# Substitutions in a nanobody against an enoyl-CoA hydratase

How can one small binder satisfy a surface that mixes oily side chains with both kinds of charge? This site on an enoyl-CoA hydratase from Chloroflexota offers helices and loops in which leucines and phenylalanines lie among acids and arginines. Covering nonpolar surface is generally favorable, but burying a charge without a partner is costly.

Target sequence: MRAGFGPPLLITPYSVNLANAKELLLTGDIVDADEAARIGLVNRVVPHDELMAECEKVGKKICLLPQLGVKLTKEAVNRAMEELGYLNAVRHNLELIALFDTSTSPEQEKFNGISEADGLRAALNWRDARFKALY

Starting nanobody (VHH) sequence: QVQLVESGGGLVQAGGSLRLSCGASGTISSLLLIGWYRQASGKQRELVASILPFDYTVYADSVKGRFTISRDNAKNTVYLQMNSLKPEDTAVYYCKALDLIEGYFIPYWGQGTQVTVSS

Predicted structure:
């Protein structure tokens, strides 16, 4: 990760396949909408000015179904995620965040040195500039 | 940007209690982590306690069972309740927050508050 550790709530491995989840999390890359749809991070891509209309259309379909059935179906999906270990994975990630907070590394020491000498903005710019050299 | 202000330090007899407060000028509920470190004279700064999302808490072994960290999001404040204090708890106590801004973990530190435990 560009910032030293991944996101605080690690849900990506449950949303996309492991290869894509690892690449996104370990590189910190930003994906565009088409790539996000291709890997399954989102359902589909629509033009920006049609986004809310598409969301409302899907919402209206859900509203036409028996609402008790909708609620129970949503609960069943959420329970299946819990059976896959989602809640335990969140707890374990919090333990890793706590470990990260108390740890040191050469990369963190370099960042801190620039921040102390030239300010936080300079340290952030230094980190970002290193990635631009790859393009 | 977060500013942290500690309060509640002071002099206390061994076996006594103190409650430290850390007030934040930014949005505390969006912080990745907020907690307490301490530094005794001539020693390195060490973790005391941290609180993470969903009120997940971490404590140093030396304070488990005696110290309790808690959060009041309405007051934007984190507390450290210190019970059964010992002379070895004497230190400057620093509030620390860790924020996630634009994909970067950004640490913020308070100025510290002195806790002195007399024997």
């Amino acid at each position: 990760m560009r910032a030293g550790f991944g996101p605080p709530l690690l849900i990506t491995p449950y949303s996309v396949n492991l290869a894509n989840a690892k690449e996104l999390l370990l590189t910190g890359d930003i994906v565009d909408a088409d790539e996000a749809a291709r890997i399954g991070l989102v359902n589909r891509v629509v033009p920006h000015d049609e986004l809310m209309a598409e969301c409302e259309k899907v919402g209206k379909k859900i509203c036409l179904l028996p609402q008790l059935g909708v609620k129970l179906t949503k609960e069943a999906v959420n329970r299946a995620m819990e059976e896959l270990g989602y809640l335990n994975a969140v707890r374990h990630n919090l333990e890793l965040i706590a470990l990260f907070d108390t740890s040191t590394s050469p990369e963190q020491e370099k960042f801190n040195g620039i921040s102390e000498a030239d300010g936080l903005r300079a340290a952030l710019n230094w980190r970002d500039a290193r990635f631009k050299a790859l393009y | 940007q977060v500013q942290l202000v500690e309060s509640g330090g002071g002099l206390v007899q061994a076996g006594g209690s103190l409650r430290l407060s850390c007030g934040a000028s930014g949005t505390i509920s969006s912080l990745l982590l907020i907690g307490w470190y301490r530094q005794a004279s001539g020693k390195q700064r060490e973790l005391v306690a941290s609180i993470l999302p969903f009120d997940y808490t971490v404590y140093a072994d030396s304070v488990k069972g005696r110290f309790t960290i808690s959060r009041d999001n309405a007051k934007n404040t984190v507390y450290l309740q210190m019970n059964s204090l010992k002379p070895e708890d004497t230190a400057v106590y620093y509030c620390k927050a860790l924020d996630l801004i634009e994909g970067y973990f950004i640490p913020y530190w308070g100025q510290g508050t002195q806790v002195t435990v007399s024997s």

All complexes here are models, so both the structures and the binding outcomes are predictions, not measurements. Numbering runs sequentially along each chain, without an antibody scheme. Every substitution is in the binder, and each mutant is built from and compared with the reference, the best design so far.

## Phe105Asn

Problem: What does Phe105Asn do by trading a CDR3 ring for a small amide?

Solution: Predicted binding stays about level, and the reference stands. Phe105 packs against target Ala3, Phe5 and Phe100. Asn105 touches target Gly4 and Phe100, hydrogen-bonds to the backbone of Phe5, and reaches Gln108 through its own backbone. The polar bonds may offset the lost ring packing.

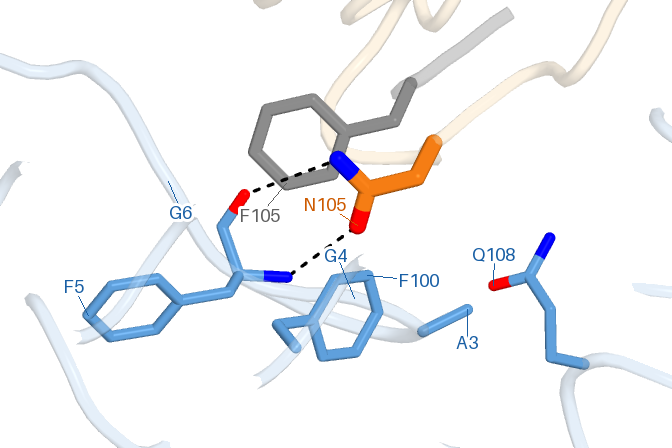
Phe105Asn near target Phe5, Phe100 and Gln108, with the old side chain gray, the new one orange and target residues blue. Throughout, dashed lines are the polar contacts of just the one model drawn; the text goes by what most predictions agree on, which may be fewer bonds.

## Leu33Asn

Problem: How does Leu33Asn, a polar replacement of similar size in CDR1, affect binding?

Solution: It is expected to hurt and is dropped. Leu33 rests against target Asp101. An amide could in principle bond to that acid, but the mutant has no reliable placement on the target, so the cause is uncertain.

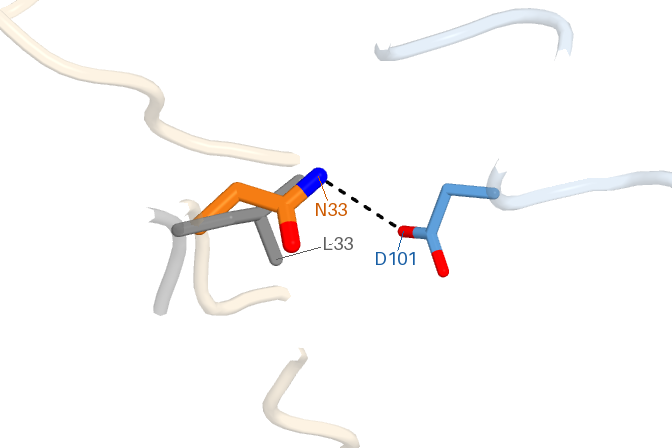
Leu33Asn beside target Asp101.

## Leu32Met and Leu52Phe

Problem: What follows from pairing Leu32Met in CDR1 with Leu52Phe in CDR2?

Solution: The pair is expected to hurt badly and is discarded. Binder Leu32 covers target Pro8 and Ile97, while binder Leu52 covers Leu94 and Ile97. Both replacements are nonpolar, yet no dependable binding position emerges. Shape may matter here, though neither substitution can be blamed alone.

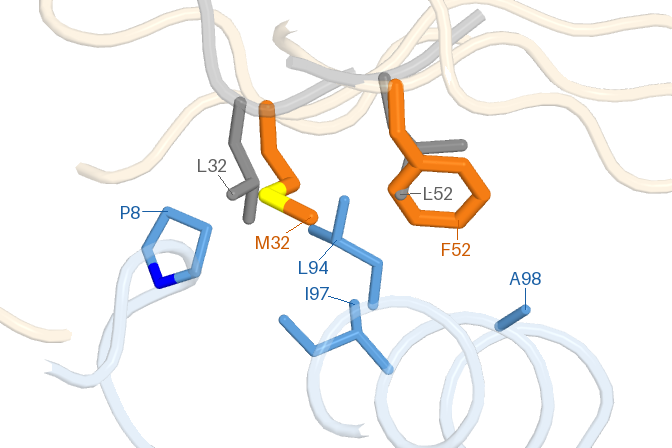
Leu32Met and Leu52Phe near target Pro8, Leu94 and Ile97.

## Leu100Asn

Problem: Does making CDR3 more polar with Leu100Asn change anything?

Solution: Little difference is expected, so the reference remains. Binder Leu100 only grazes target Pro8, and Asn100 makes no consistent contact. There is probably little to lose at this position in the starting design.

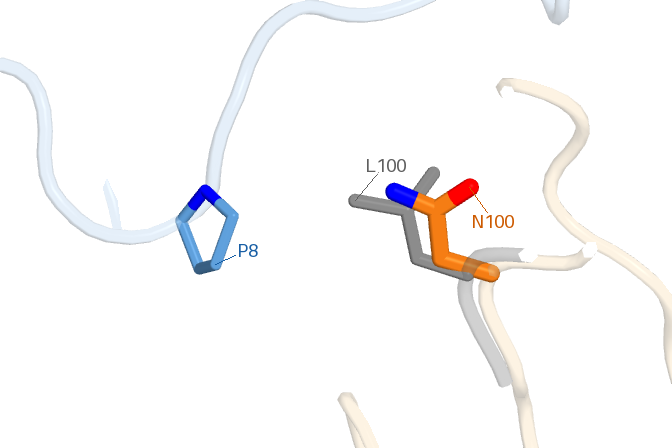
Leu100Asn near target Pro8.

## Leu32Met and Leu52Lys

Problem: What happens when Leu32Met is combined with the positively charged Leu52Lys?

Solution: A large loss of binding is predicted, and the mutant is rejected. The leucines normally cover target Pro8, Leu94 and Ile97, and without them the model cannot settle on a complex. Lysine would plausibly suit this oily patch poorly, but Leu32Met appears in both pairs and could account for both losses.

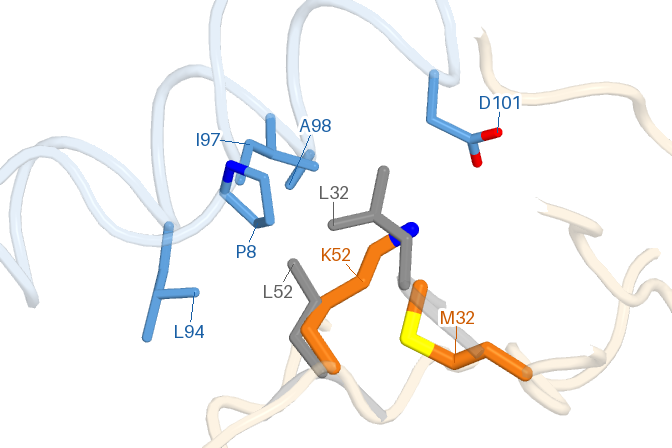
Leu32Met and Leu52Lys near target Pro8, Leu94, Ile97 and Asp101.

## Ile106Thr

Problem: What comes of shortening a CDR3 side chain and adding a hydroxyl with Ile106Thr?

Solution: The expected effect is neutral, and the reference is unchanged. Ile106 packs against target Leu120, which Thr106 only brushes. Binder Tyr56 also loses its hydrogen bond to target Glu95. Neither contact seems decisive.

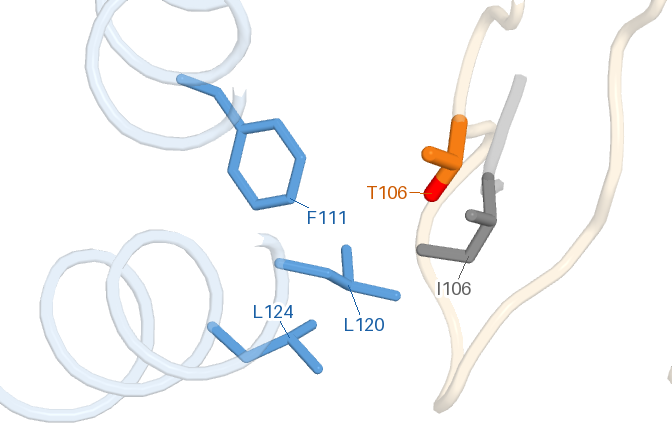
Ile106Thr near target Phe111, Leu120 and Leu124.

## Gly103Arg

Problem: What does Gly103Arg do by placing a long, charged side chain in CDR3?

Solution: It is expected to help, and this mutant becomes the reference. Gly103 scarcely reaches target Ala3. Arg103 packs against target Met1 and Ile30, hydrogen-bonds to the backbone of Gly28, and pairs backbone to backbone with Arg2. Binder Glu102 also gains a salt bridge to target Arg121. These additions apparently outweigh the like charges of nearby target Arg2 and Arg127.

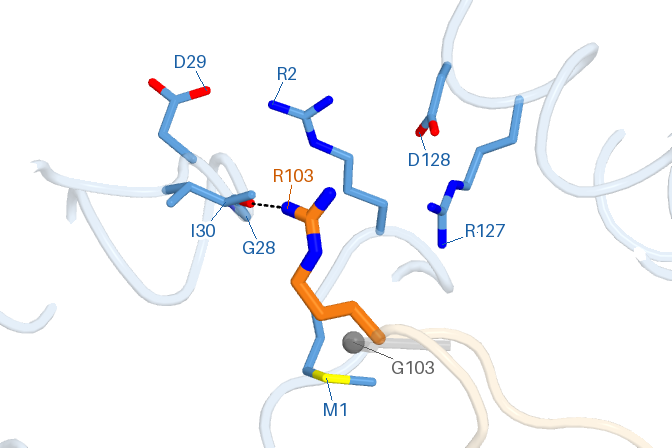
Gly103Arg among target Met1, Arg2, Gly28, Ile30 and Arg127.

## Tyr56His and Tyr104Glu

Problem: How does the binder respond to Tyr56His in CDR2 together with Tyr104Glu in CDR3?

Solution: Together they are expected to help, and both enter the reference. His56 preserves tyrosine's packing on target Leu94 and Glu95 and its hydrogen bond to Glu95. Tyr104 lies against target Arg2, Ala3, Phe111 and Arg127, whereas Glu104 keeps Phe111 and forms a salt bridge with Arg127. Charge pairing is a plausible explanation, but this mutant cannot separate the two substitutions.

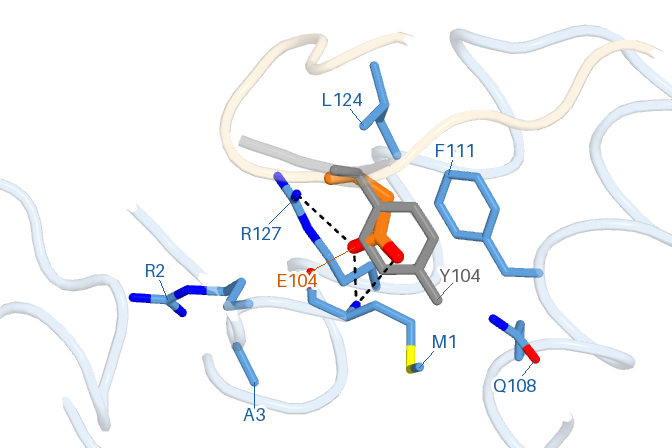
Tyr104Glu near target Arg2, Phe111 and Arg127.

## Phe54Tyr and Ile106Val

Problem: What results from adding a hydroxyl in CDR2 with Phe54Tyr while trimming CDR3 with Ile106Val?

Solution: Predicted binding improves, and both are carried into the reference. Phe54 only skims target Val90 and Leu94, while Tyr54 packs on Val90. Val106 keeps isoleucine's contact with target Leu120 but gives up Phe111. Elsewhere, binder Leu52 gains target Ala98, and binder Leu100 gains Gly6 and Pro7. The whole interface may sit more snugly, with credit belonging to the pair.

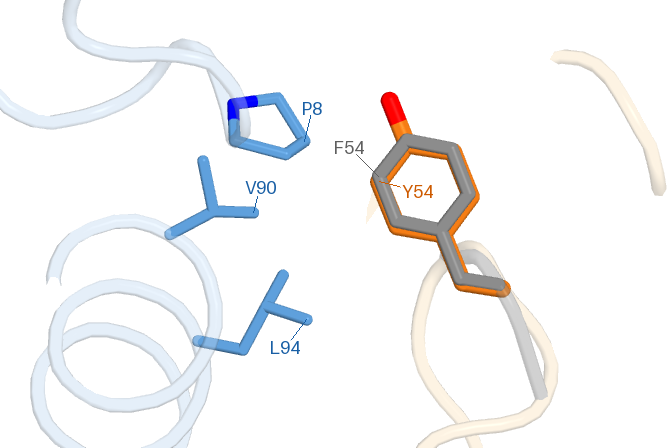
Phe54Tyr near target Pro8, Val90 and Leu94.

## Phe105Tyr and Val106Arg

Problem: What is the effect of the adjacent CDR3 substitutions Phe105Tyr and Val106Arg?

Solution: They are expected to hurt severely, and neither is kept. Phe105 nestles among target Met1, Ala3, Phe5, Gly6 and Phe100, but Tyr105 lies against Pro7 and Pro8. Arg106 only grazes target Leu120, where valine packs. The binder shifts, and its Leu32 and Leu33 lose their contacts. The larger, more polar pair may not fit the earlier arrangement.

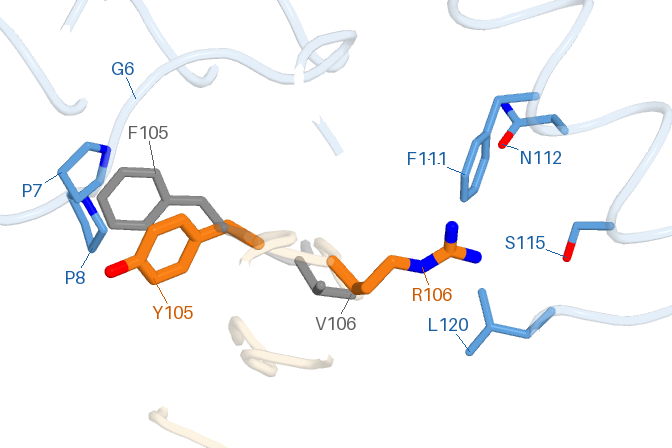
Phe105Tyr and Val106Arg near target Pro7, Pro8, Phe111 and Leu120.

## Glu104Tyr

Problem: What does Glu104Tyr alone, restoring the original CDR3 residue, do to the present reference?

Solution: This reversal is expected to hurt greatly, so Glu104 stays. Tyrosine still packs on target Phe111 and Arg127, but the salt bridge to Arg127 and a hydrogen bond to the Met1 backbone disappear. Because the substitution stands alone, it shows that glutamate matters here, probably by complementing the target's positive charge.

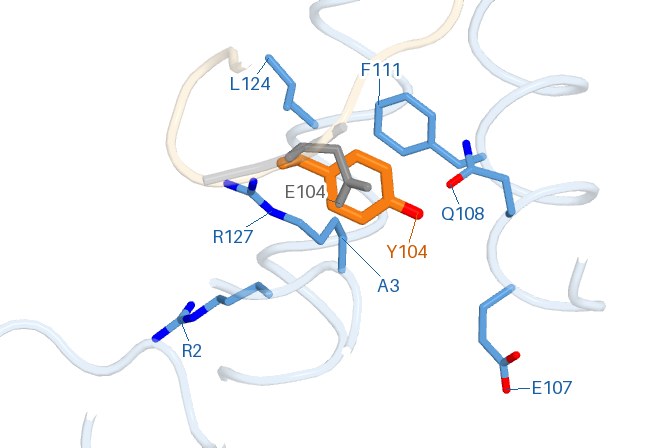
Glu104Tyr near target Arg2, Ala3, Phe111 and Arg127.

## His56Tyr and Arg103Gly

Problem: How do His56Tyr in CDR2 and Arg103Gly in CDR3, both returns to starting residues, fare?

Solution: Binding is predicted to fall sharply, and the reference holds. Tyr56 retains histidine's contacts with target Leu94 and Glu95 and adds Arg91. Gly103 gives up arginine's packing on target Arg2 and Ile30 and its hydrogen bonds to Ala3, Gly28 and Arg127. That makes position 103 the likelier cause, in line with the earlier single substitution.

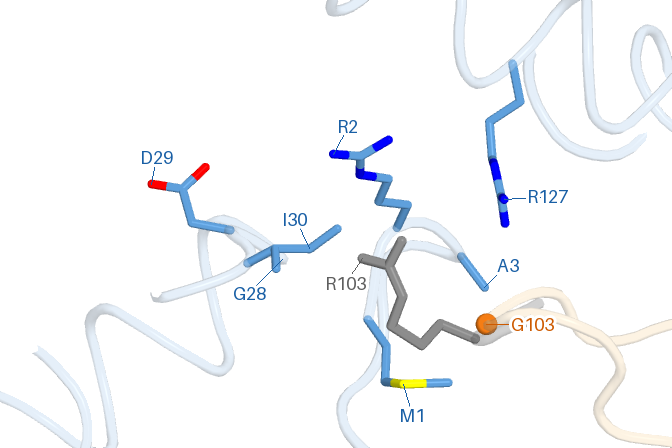
Arg103Gly near target Arg2, Gly28, Ile30 and Arg127.

## Leu52Ile and Val106Phe

Problem: What happens with two nonpolar exchanges, Leu52Ile in CDR2 and Val106Phe in CDR3?

Solution: The combination is expected to hurt considerably and is set aside. The binder docks differently, with Ile52 on target Leu9 and Val90 instead of leucine's Leu94, Ile97 and Ala98. Phe106 adds target Phe111 to Leu120. Altered branching or extra bulk might force the move, but the contacts do not say which.

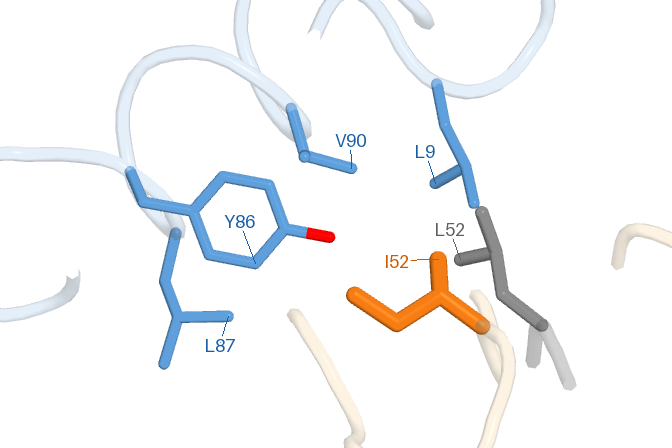
Leu52Ile near target Leu9, Tyr86, Leu87 and Val90.

## Leu33Arg and Glu104Tyr

Problem: What is the net effect of Leu33Arg in CDR1 with Glu104Tyr in CDR3?

Solution: Much weaker binding is predicted, and both are discarded. Where Leu33 packs on target Ala98 and Asp101, Arg33 forms a salt bridge with Asp101 and bonds to the Phe5 backbone. However, binder Tyr37 loses its hydrogen bond to target Asp101, and binder Leu32 loses its packing. Tyr104 keeps only target Phe111. Since Glu104Tyr is very costly by itself, arginine's own effect is unclear, beyond not rescuing it.

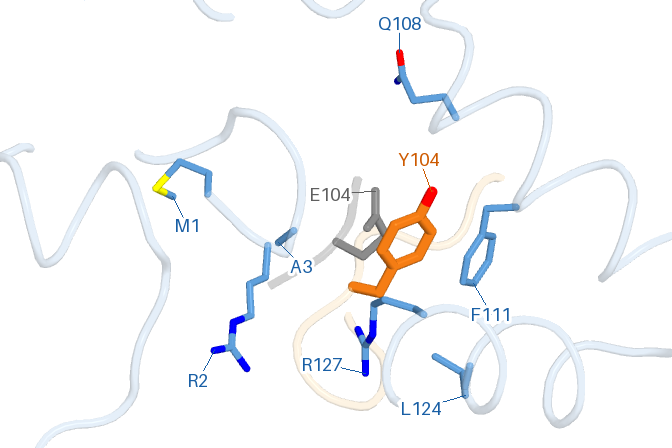
Glu104Tyr near target Phe111, Leu124 and Arg127.

## Leu33His

Problem: How does Leu33His, which puts a polar ring into CDR1, affect the reference?

Solution: It is expected to hurt markedly, and leucine is retained. Leu33 lies on target Ala98 and Asp101, but the histidine mutant has no trustworthy bound arrangement to inspect. Taken with the asparagine and arginine mutants, this suggests a preference for nonpolar packing despite the neighboring acid.

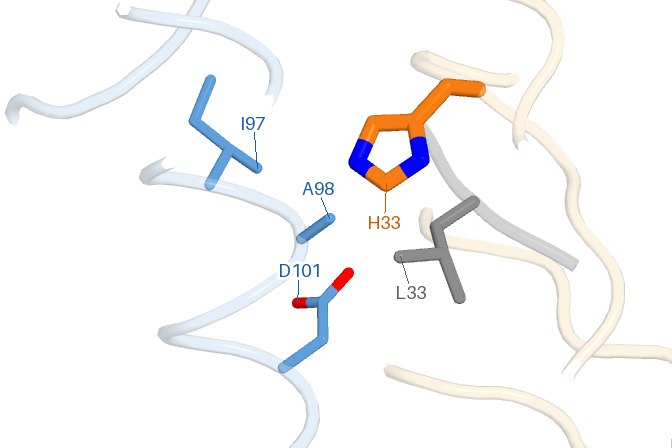
Leu33His near target Ile97, Ala98 and Asp101.

## Tyr54Trp and Arg103Trp

Problem: What do two large rings, from Tyr54Trp in CDR2 and Arg103Trp in CDR3, bring?

Solution: The prediction is a steep drop in binding, so neither is adopted. Trp54 still packs on target Val90. Trp103 touches target Leu9 instead of Arg2 and Ile30, and makes none of arginine's hydrogen bonds. Bulk alone seems unable to replace those interactions, although Trp54 may contribute to the loss.

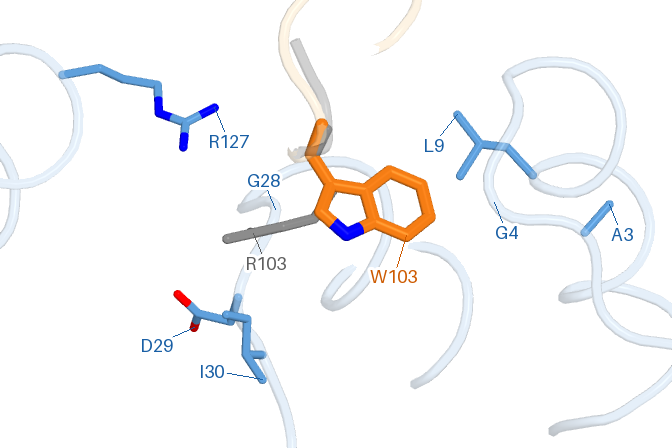
Arg103Trp near target Leu9, Gly28, Ile30 and Arg127.

## Tyr54Phe and Arg103Gly

Problem: Where does combining Tyr54Phe in CDR2 with Arg103Gly in CDR3 lead?

Solution: This mutant is expected to hurt binding heavily, leaving the reference in place. Phe54 keeps target Val90 and adds Leu9. Gly103 makes a backbone bond with target Met1 but loses arginine's hold on Gly28 and Ile30. Binder Leu52 and Leu100 also lose packing. The removal of Arg103 is again the likelier cause, though it is not isolated here.

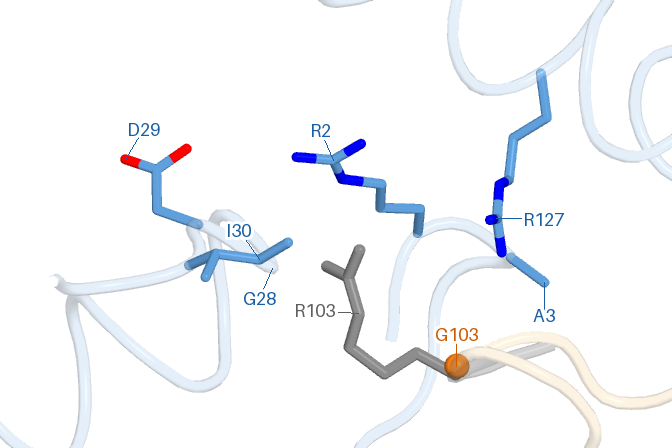
Arg103Gly near target Arg2, Ala3, Gly28 and Ile30.

## The resulting design

The best design overall carries Phe54Tyr, Tyr56His, Gly103Arg, Tyr104Glu and Ile106Val. It is predicted to bind far better than the starting nanobody, and its interface is modeled with confidence.

Final sequence: QVQLVESGGGLVQAGGSLRLSCGASGTISSLLLIGWYRQASGKQRELVASILPYDHTVYADSVKGRFTISRDNAKNTVYLQMNSLKPEDTAVYYCKALDLIEREFVPYWGQGTQVTVSS

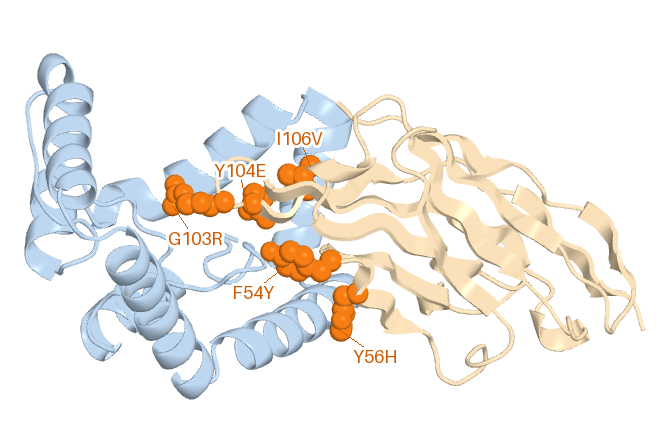
The final complex, with the target pale blue, the binder pale orange and the side chains that differ from the start as orange spheres.

## What this target wants from a binder

The predictions most clearly favor two charged CDR3 residues. Binder position 103 suits arginine, long enough to pack on target Ile30 and bond to the Gly28 backbone. Position 104 suits glutamate, paired with target Arg127. Next to them, binder Glu102 pairs with target Arg121.

Along the target helix from Val90 to Thr102, the models favor keeping binder leucines at 32, 33 and 52, with Tyr54 and His56 alongside, although only position 33 is tested alone. Binder Tyr37 and Lys96, never varied, supply polar partners for target Asp101.

Binder positions 100, 105 and 106 each tolerate a small polar residue in the starting design. The final model has leucine at 100, phenylalanine at 105 against target Phe5 and Phe100, and compact valine at 106 against target Leu120.

The predictions argue against polar replacements at 33, glycine or tryptophan at 103, and tyrosine at 104. Changing Leu52 or enlarging position 106 also looks risky, though that evidence comes only from paired substitutions.